# Fitting a helical minibinder to an LprI family protein

A tyrosine sits on one of the target's helices, offering a broad ring to lean on and a hydroxyl for hydrogen bonds, with charged residues close by. The target is a lysozyme inhibitor LprI family protein from Bacillaceae, possibly a single domain of it.

Target sequence: MERSLVEFEKALENGTTVEMKQAQGDIFTRWDNMLNEIYQVLEEQLSPRDMDKLREEQRNWIKYRDETAKEAASKYEGGTMESLEYISTQAGLTKERCYELVEGYME

Starting binder: QKKEEEELEEEEEELEEAGDEALDAYEELSKKIKEAYESGNLEKAAKLAKELKVVRQKLFKILKKLFRVKKKKKKLKKKKKKKKQ

Backbone model:
Amino acid sequence: MERSLVEFEKALENGTTVEMKQAQGDIFTRWDNMLNEIYQVLEEQLSPRDMDKLREEQRNWIKYRDETAKEAASKYEGGTMESLEYISTQAGLTKERCYELVEGYME
Amino acid sequence: QKKEEEELEEEEEELEEAGDEALDAYEELSKKIKEAYESGNLEKAAKLAKELKVVRQKLFKILKKLFRVKKKKKKLKKKKKKKKQ
């Protein structure tokens, strides 16, 4: 049975590092899917020119997200916490990008 | 200031949980729509698609509130740093 996001977030408080990485990976994937859904909605609503600008912003944001995650993870060099911090930062930034796009482009 | 920050943290936590619940609901409904379409039940798929639009609007309202709360928290933290100097 597939766990809800609420259950995964509660598990983060009590899980092992392996369970924490899995939970953050699930959070990342689900919010990345929602980001793609938001993007498709905006493609229906924005002019081709505004959508081209958004595509460029999204490419730049992906680079920013991944570089930020790498920098955050670097404080744990080579340990199991390095990959956890990396995916945790990616998940958080992806979730926040969803907020930013909806607030900035919708209604 | 400290009480205002605590209130914002509480509001953020509530909205984060509500956002996660709304995303769960959106994804569950999307899965049911896909299953209905794949089984040839186009009438069910269309009915659920109307429901999905309502759930999506709810989700997006929560996401907007989260962005605004997080922005307010950042402004409050900047003011605290300036006053400590």

The 85-residue binder meets this site with two helices, the first including positions 16 to 27 and the second 56 to 74. Every structure and effect described here comes from a computer model of the interface, not from measurement. Each round alters the working design, the best binder so far, and is judged against it.

## Phenylalanine in place of Leu63

The binder's Leu63 rests against the target's Trp31 and Tyr99. The calculation strongly favors the replacement, which enters the working design. Phe63 keeps both contacts and also reaches the target's Met34, Ile38 and Val102. Its larger ring probably fills a hydrophobic hollow that leucine only partly occupies.

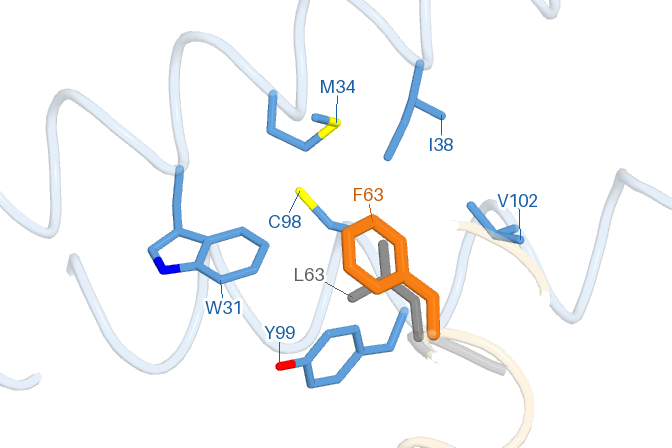
Phenylalanine (orange) in place of Leu63 (gray), among target residues (blue) including Trp31, Met34, Ile38, Tyr99 and Val102. Each close-up shows one of several predicted models, with close polar atoms joined by dashes; the description keeps to bonds found in a majority of the models.

## Phenylalanine in place of Glu16, glutamate in place of Leu66

Glu16 forms a salt bridge with the target's Lys95, while Leu66 lies against its Tyr99. Predicted affinity is much lower, and the pair is dropped. Phe16 gives up the bridge and touches the target's Leu5, and Glu66 hydrogen-bonds to Tyr99. Losing the charge pair or putting an acid beside the ring could each be costly.

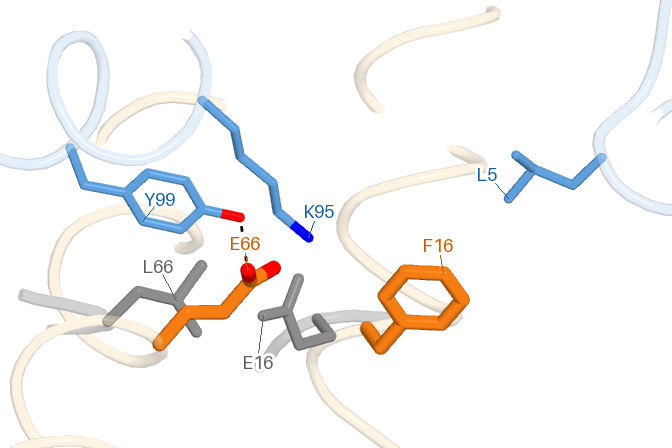
The replacements at 16 and 66, with the target's Leu5, Lys95 and Tyr99.

## Asparagine in place of Asp20, leucine in place of Phe63, tyrosine in place of Arg68

Asp20 only grazes the target's Arg30, Phe63 fills the hollow, and Arg68 pairs with the target's Glu103. This set is strongly disfavored by the calculation. Asn20 remains marginal, Leu63 misses the target's Met34 and Ile38, and Tyr68 finds no stable partner. Undoing the earlier gain at 63 probably explains part of the loss.

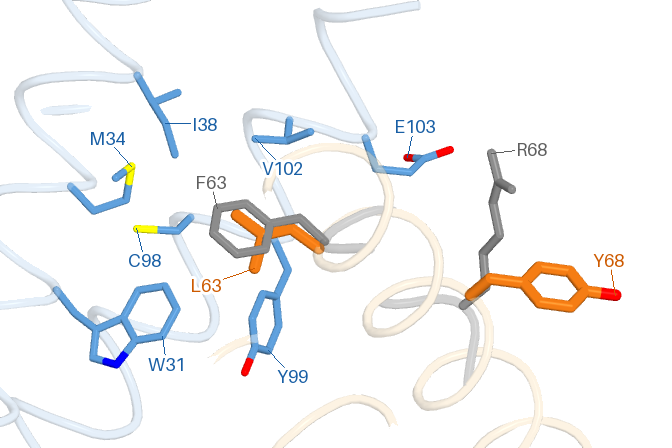
Leucine at 63 and tyrosine at 68, with the target's hollow around Trp31 and its Glu103.

## Glutamate in place of Asp24, arginine in place of Phe63

Asp24 bridges to the target's Arg30, and Phe63 touches five largely nonpolar target side chains. Predicted affinity falls steeply, so the working design stands. The model cannot place this variant reliably, leaving its contacts unknown. A charge forced into the hollow is the likelier cause.

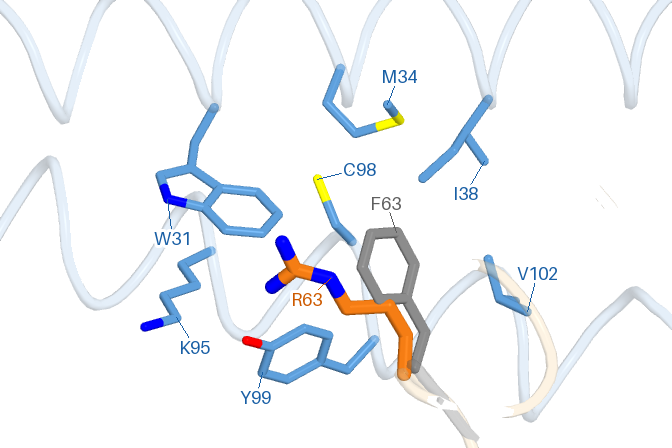
Arginine in place of Phe63, laid onto the earlier pose near the target's Trp31, Met34 and Tyr99.

## Tyrosine in place of Phe67

Phe67 lies across the target's Tyr99, Glu100 and Glu103. The calculation is indifferent, and phenylalanine stays. Tyrosine touches the same residues, suggesting that its hydroxyl is accommodated but adds little.

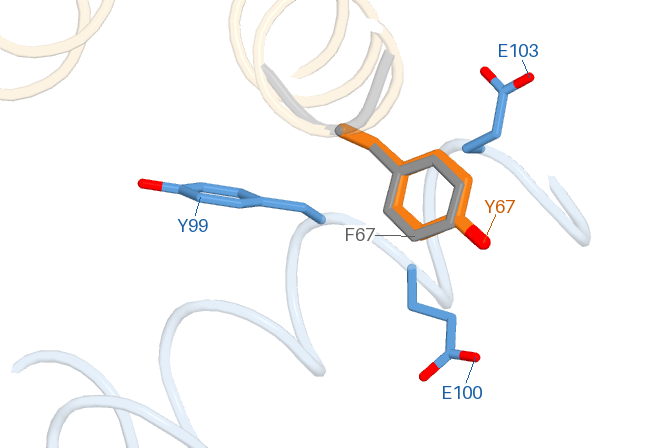
Tyrosine in place of Phe67, beside the target's Tyr99, Glu100 and Glu103.

## Glutamine in place of Leu23, leucine in place of Phe60, glutamate in place of Arg68

Leu23 contacts the target's Arg30 and Trp31, Phe60 covers its Ile38, Val102 and Met106, and Arg68 pairs with its Glu103. Predicted affinity is lower, and all three replacements are discarded. The binder adopts a different pose, with Gln23 nearly out of contact, Leu60 against the target's Arg30 and Trp31, and Glu68 near its like-charged Glu37. With so much moving, no single cause stands out.

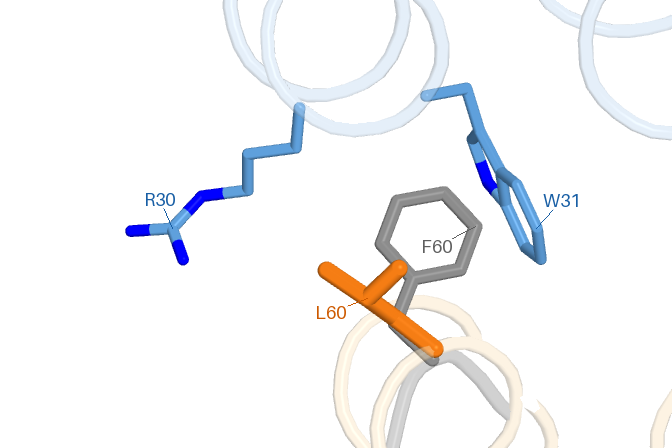
Leucine in place of Phe60 near the target's Arg30 and Trp31, with the old binder laid onto the new pose.

## Phenylalanine in place of Tyr26, arginine in place of Lys64, tyrosine in place of Phe67

Tyr26 touches the target's Met34 and hydrogen-bonds to its Glu37. Lys64 reaches the target's Val102, Glu103 and the backbone of Met106 and Glu107, while Phe67 lies on its Tyr99. Predicted affinity hardly moves, and nothing is carried forward. Phe26 loses the hydrogen bond, but these conservative replacements preserve most other contacts, which may explain the tie.

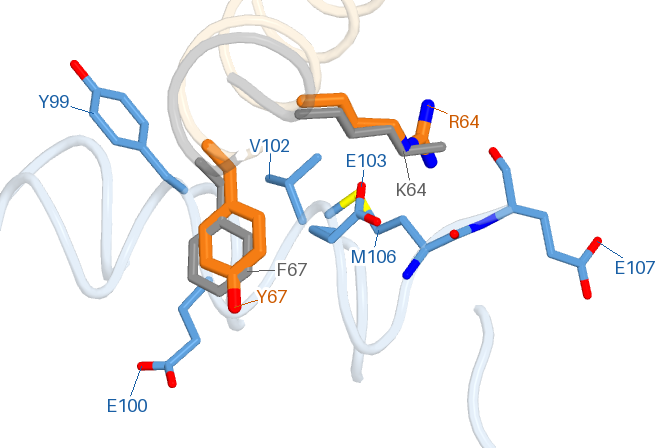
Arginine at 64 and tyrosine at 67, with the target's Tyr99, Val102, Met106 and Glu107.

## Aspartate in place of Glu16, alanine in place of Leu66, arginine in place of Lys74

Glu16 pairs with the target's Lys95, Leu66 touches its Tyr99, and Lys74 has no lasting partner. The calculation favors this trio, and it joins the working design. Asp16 makes a backbone hydrogen bond with Lys95 and another bond to Tyr99, which Ala66 still touches. Arg74 gains a salt bridge to the target's Glu96, and the binder's Asp20 now pairs with Lys95. The richer polar network may be responsible, though no replacement is tested alone.

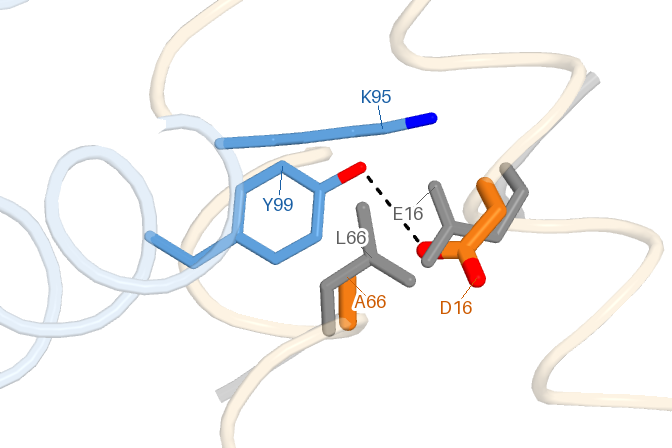
Aspartate at 16 and alanine at 66 near the target's Lys95 and Tyr99, with the old binder laid onto the new pose.

## Tyrosine in place of Phe67

Phe67 now touches the target's Glu96 as well as Tyr99, Glu100 and Glu103. Predicted affinity is about level, so phenylalanine remains. The hydroxyl bonds to Glu100, perhaps merely replacing a bond to water.

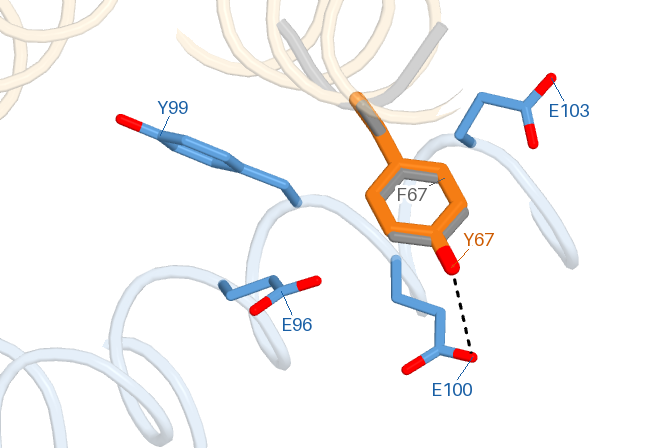
Tyrosine in place of Phe67, with the target's Glu96, Tyr99, Glu100 and Glu103.

## Glutamate in place of Asp24

Asp24 bridges to the target's Arg30, touches its Ser4 and Leu5, and bonds to the Leu5 backbone. The calculation shows no real preference, and aspartate stays. Glu24 only brushes Arg30, so the lost contacts seem to count for little.

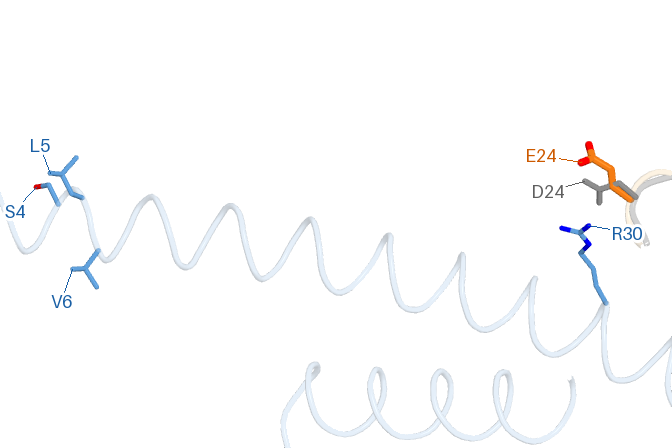
Glutamate in place of Asp24, near the target's Ser4, Leu5 and Arg30.

## Proline in place of Asp20

Asp20 pairs with the target's Lys95 and touches its Leu5, though it also lies near the like-charged Glu9. The replacement is disfavored by the calculation and set aside. Pro20 makes only glancing contacts, and the binder's Asp16 loses its bonds to Lys95 and Tyr99. Besides removing a charge, proline probably distorts the helix, since it lacks a backbone amide hydrogen.

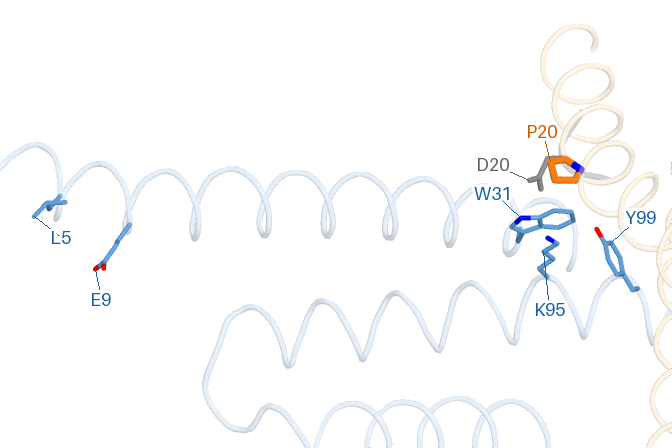
Proline in place of Asp20, with the target's Leu5, Trp31, Lys95 and Tyr99.

## Glutamate in place of Asp16, threonine in place of Asp24, tyrosine in place of Phe67

Asp16 bonds to the target's Lys95 and Tyr99, Asp24 pairs with its Arg30, and Phe67 lies over Tyr99 and nearby glutamates. Predicted affinity drops, leaving the working design as it was. Glu16 regains its salt bridge but lacks the Tyr99 bond, Thr24 scarcely meets Arg30, and Tyr67 misses the target's Glu96. Since tyrosine alone is neutral, suspicion falls on positions 16 and 24.

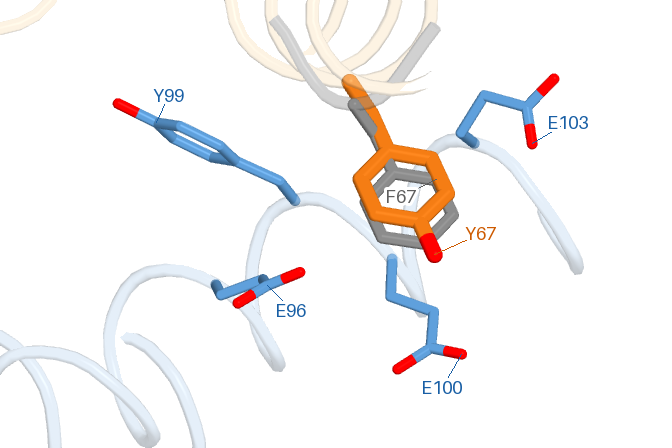
Tyrosine in place of Phe67, near the target's Glu96, Tyr99, Glu100 and Glu103.

## Leucine in place of Asp20, isoleucine in place of Phe60

Asp20 bridges to the target's Lys95, and Phe60 spans its Ile38, Val102 and Met106. The calculation strongly disfavors the pair, and neither is kept. Leu20 touches the target's Trp31 instead, while Ile60 falls short of Ile38. Both the missing charge and the thinner packing may contribute.

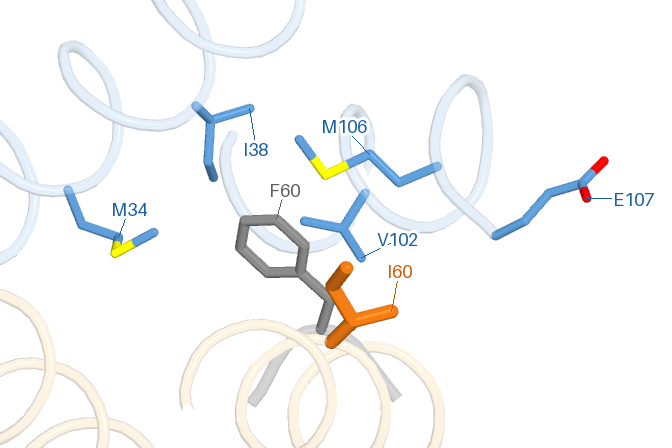
Isoleucine in place of Phe60, with the target's Ile38, Val102 and Met106.

## Threonine in place of Leu23

Leu23 nestles against the target's Leu5, Arg30, Trp31 and Met34. Predicted affinity is far lower, so leucine stays. Thr23 retains only Arg30, and the binder's Asp16 loses contacts with the target's Lys95. A polar side chain that branches next to the backbone may suit neither this greasy patch nor the helix.

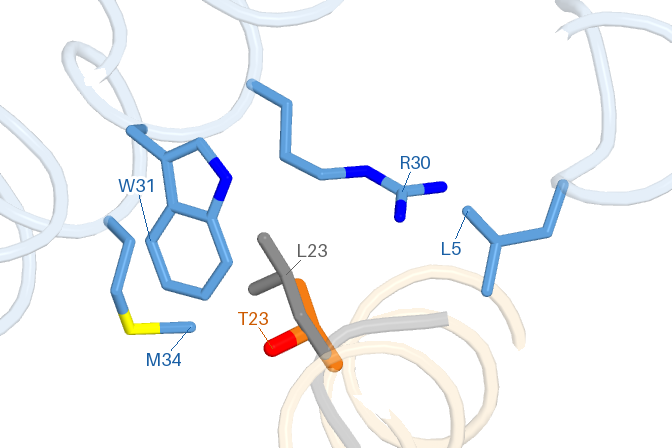
Threonine in place of Leu23, with the target's Leu5, Arg30, Trp31 and Met34.

## Alanine in place of Leu23, tyrosine in place of Phe67

Leu23 has the same four partners, and Phe67 still covers the target's Tyr99 and nearby glutamates. The calculation finds little difference, and the working design is retained. Ala23 touches only the target's Trp31, while Tyr67 bonds to its Glu100. Alanine is smaller than threonine, so lost bulk alone seems not to explain the previous round. Polarity or helix preference fits better.

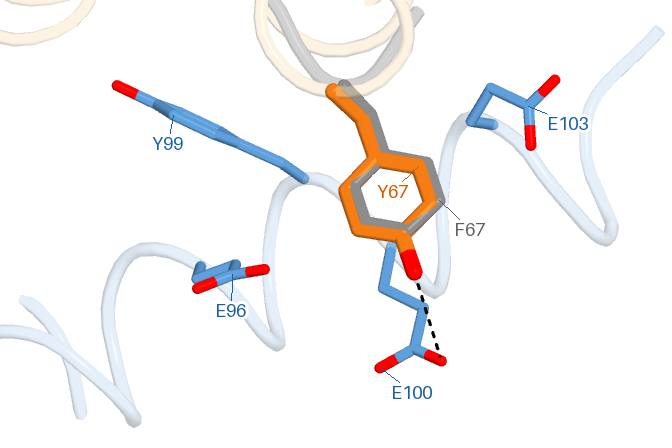
Tyrosine in place of Phe67, alongside the target's Glu96, Tyr99, Glu100 and Glu103.

## Alanine in place of Gly19, phenylalanine in place of Tyr26

Gly19 hardly reaches the target's Trp31 and Tyr99, while Tyr26 touches its Met34 and bonds to its Glu37. Predicted affinity is higher, and both replacements are kept. Ala19 sets a methyl group against Tyr99 and may steady the helix. Phe26 keeps its packing without the hydrogen bond, and the binder's Arg56 gains a salt bridge to Glu37. Either replacement could account for the gain.

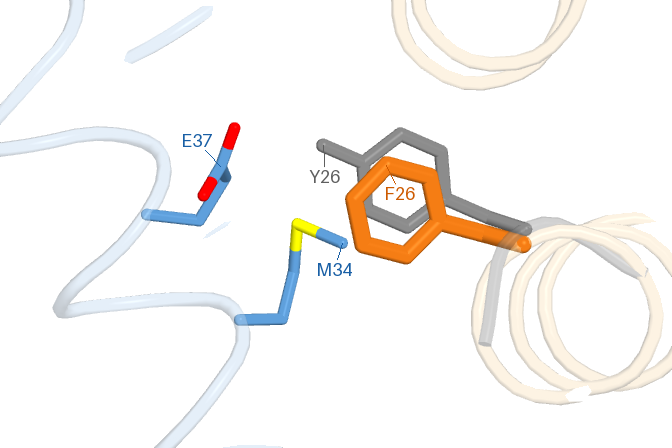
Phenylalanine in place of Tyr26, beside the target's Met34 and Glu37.

## The resulting design

The best binder overall carries Asp16, Ala19, Phe26, Phe63, Ala66 and Arg74. Its interface is modelled with confidence, and its predicted affinity is far higher than at the start.

Final sequence: QKKEEEELEEEEEELDEAADEALDAFEELSKKIKEAYESGNLEKAAKLAKELKVVRQKLFKIFKKAFRVKKKKRKLKKKKKKKKQ

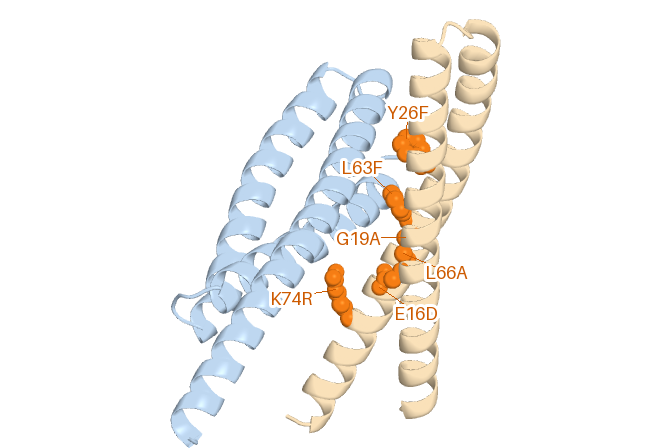
The final complex, with the target pale blue, the binder pale orange and the changed side chains as orange spheres.

## What this target wants

The predictions favor a nonpolar center ringed by complementary charges. The clearest preference is for phenylalanine at binder position 63, in the hollow formed by the target's Trp31, Met34, Ile38, Tyr99 and Val102. Around it, the favored design has phenylalanines at 26 and 60, leucine at 23 (where alanine appears tolerated), and alanines at 19 and 66 against Tyr99. Either phenylalanine or tyrosine serves at 67.

At the rim, the binder's Asp16 and Asp20 face the target's Lys95, and its acids at 24 and 27 face Arg30. Its Arg56, Arg68 and Arg74 meet the target's Glu37, Glu103 and Glu96, respectively.

The calculation disfavors proline at 20 and threonine at 23. With less certainty, because these replacements come in combinations, it also argues against a charge at 63, a smaller side chain at 60, and removing the charges at 16, 20 or 68.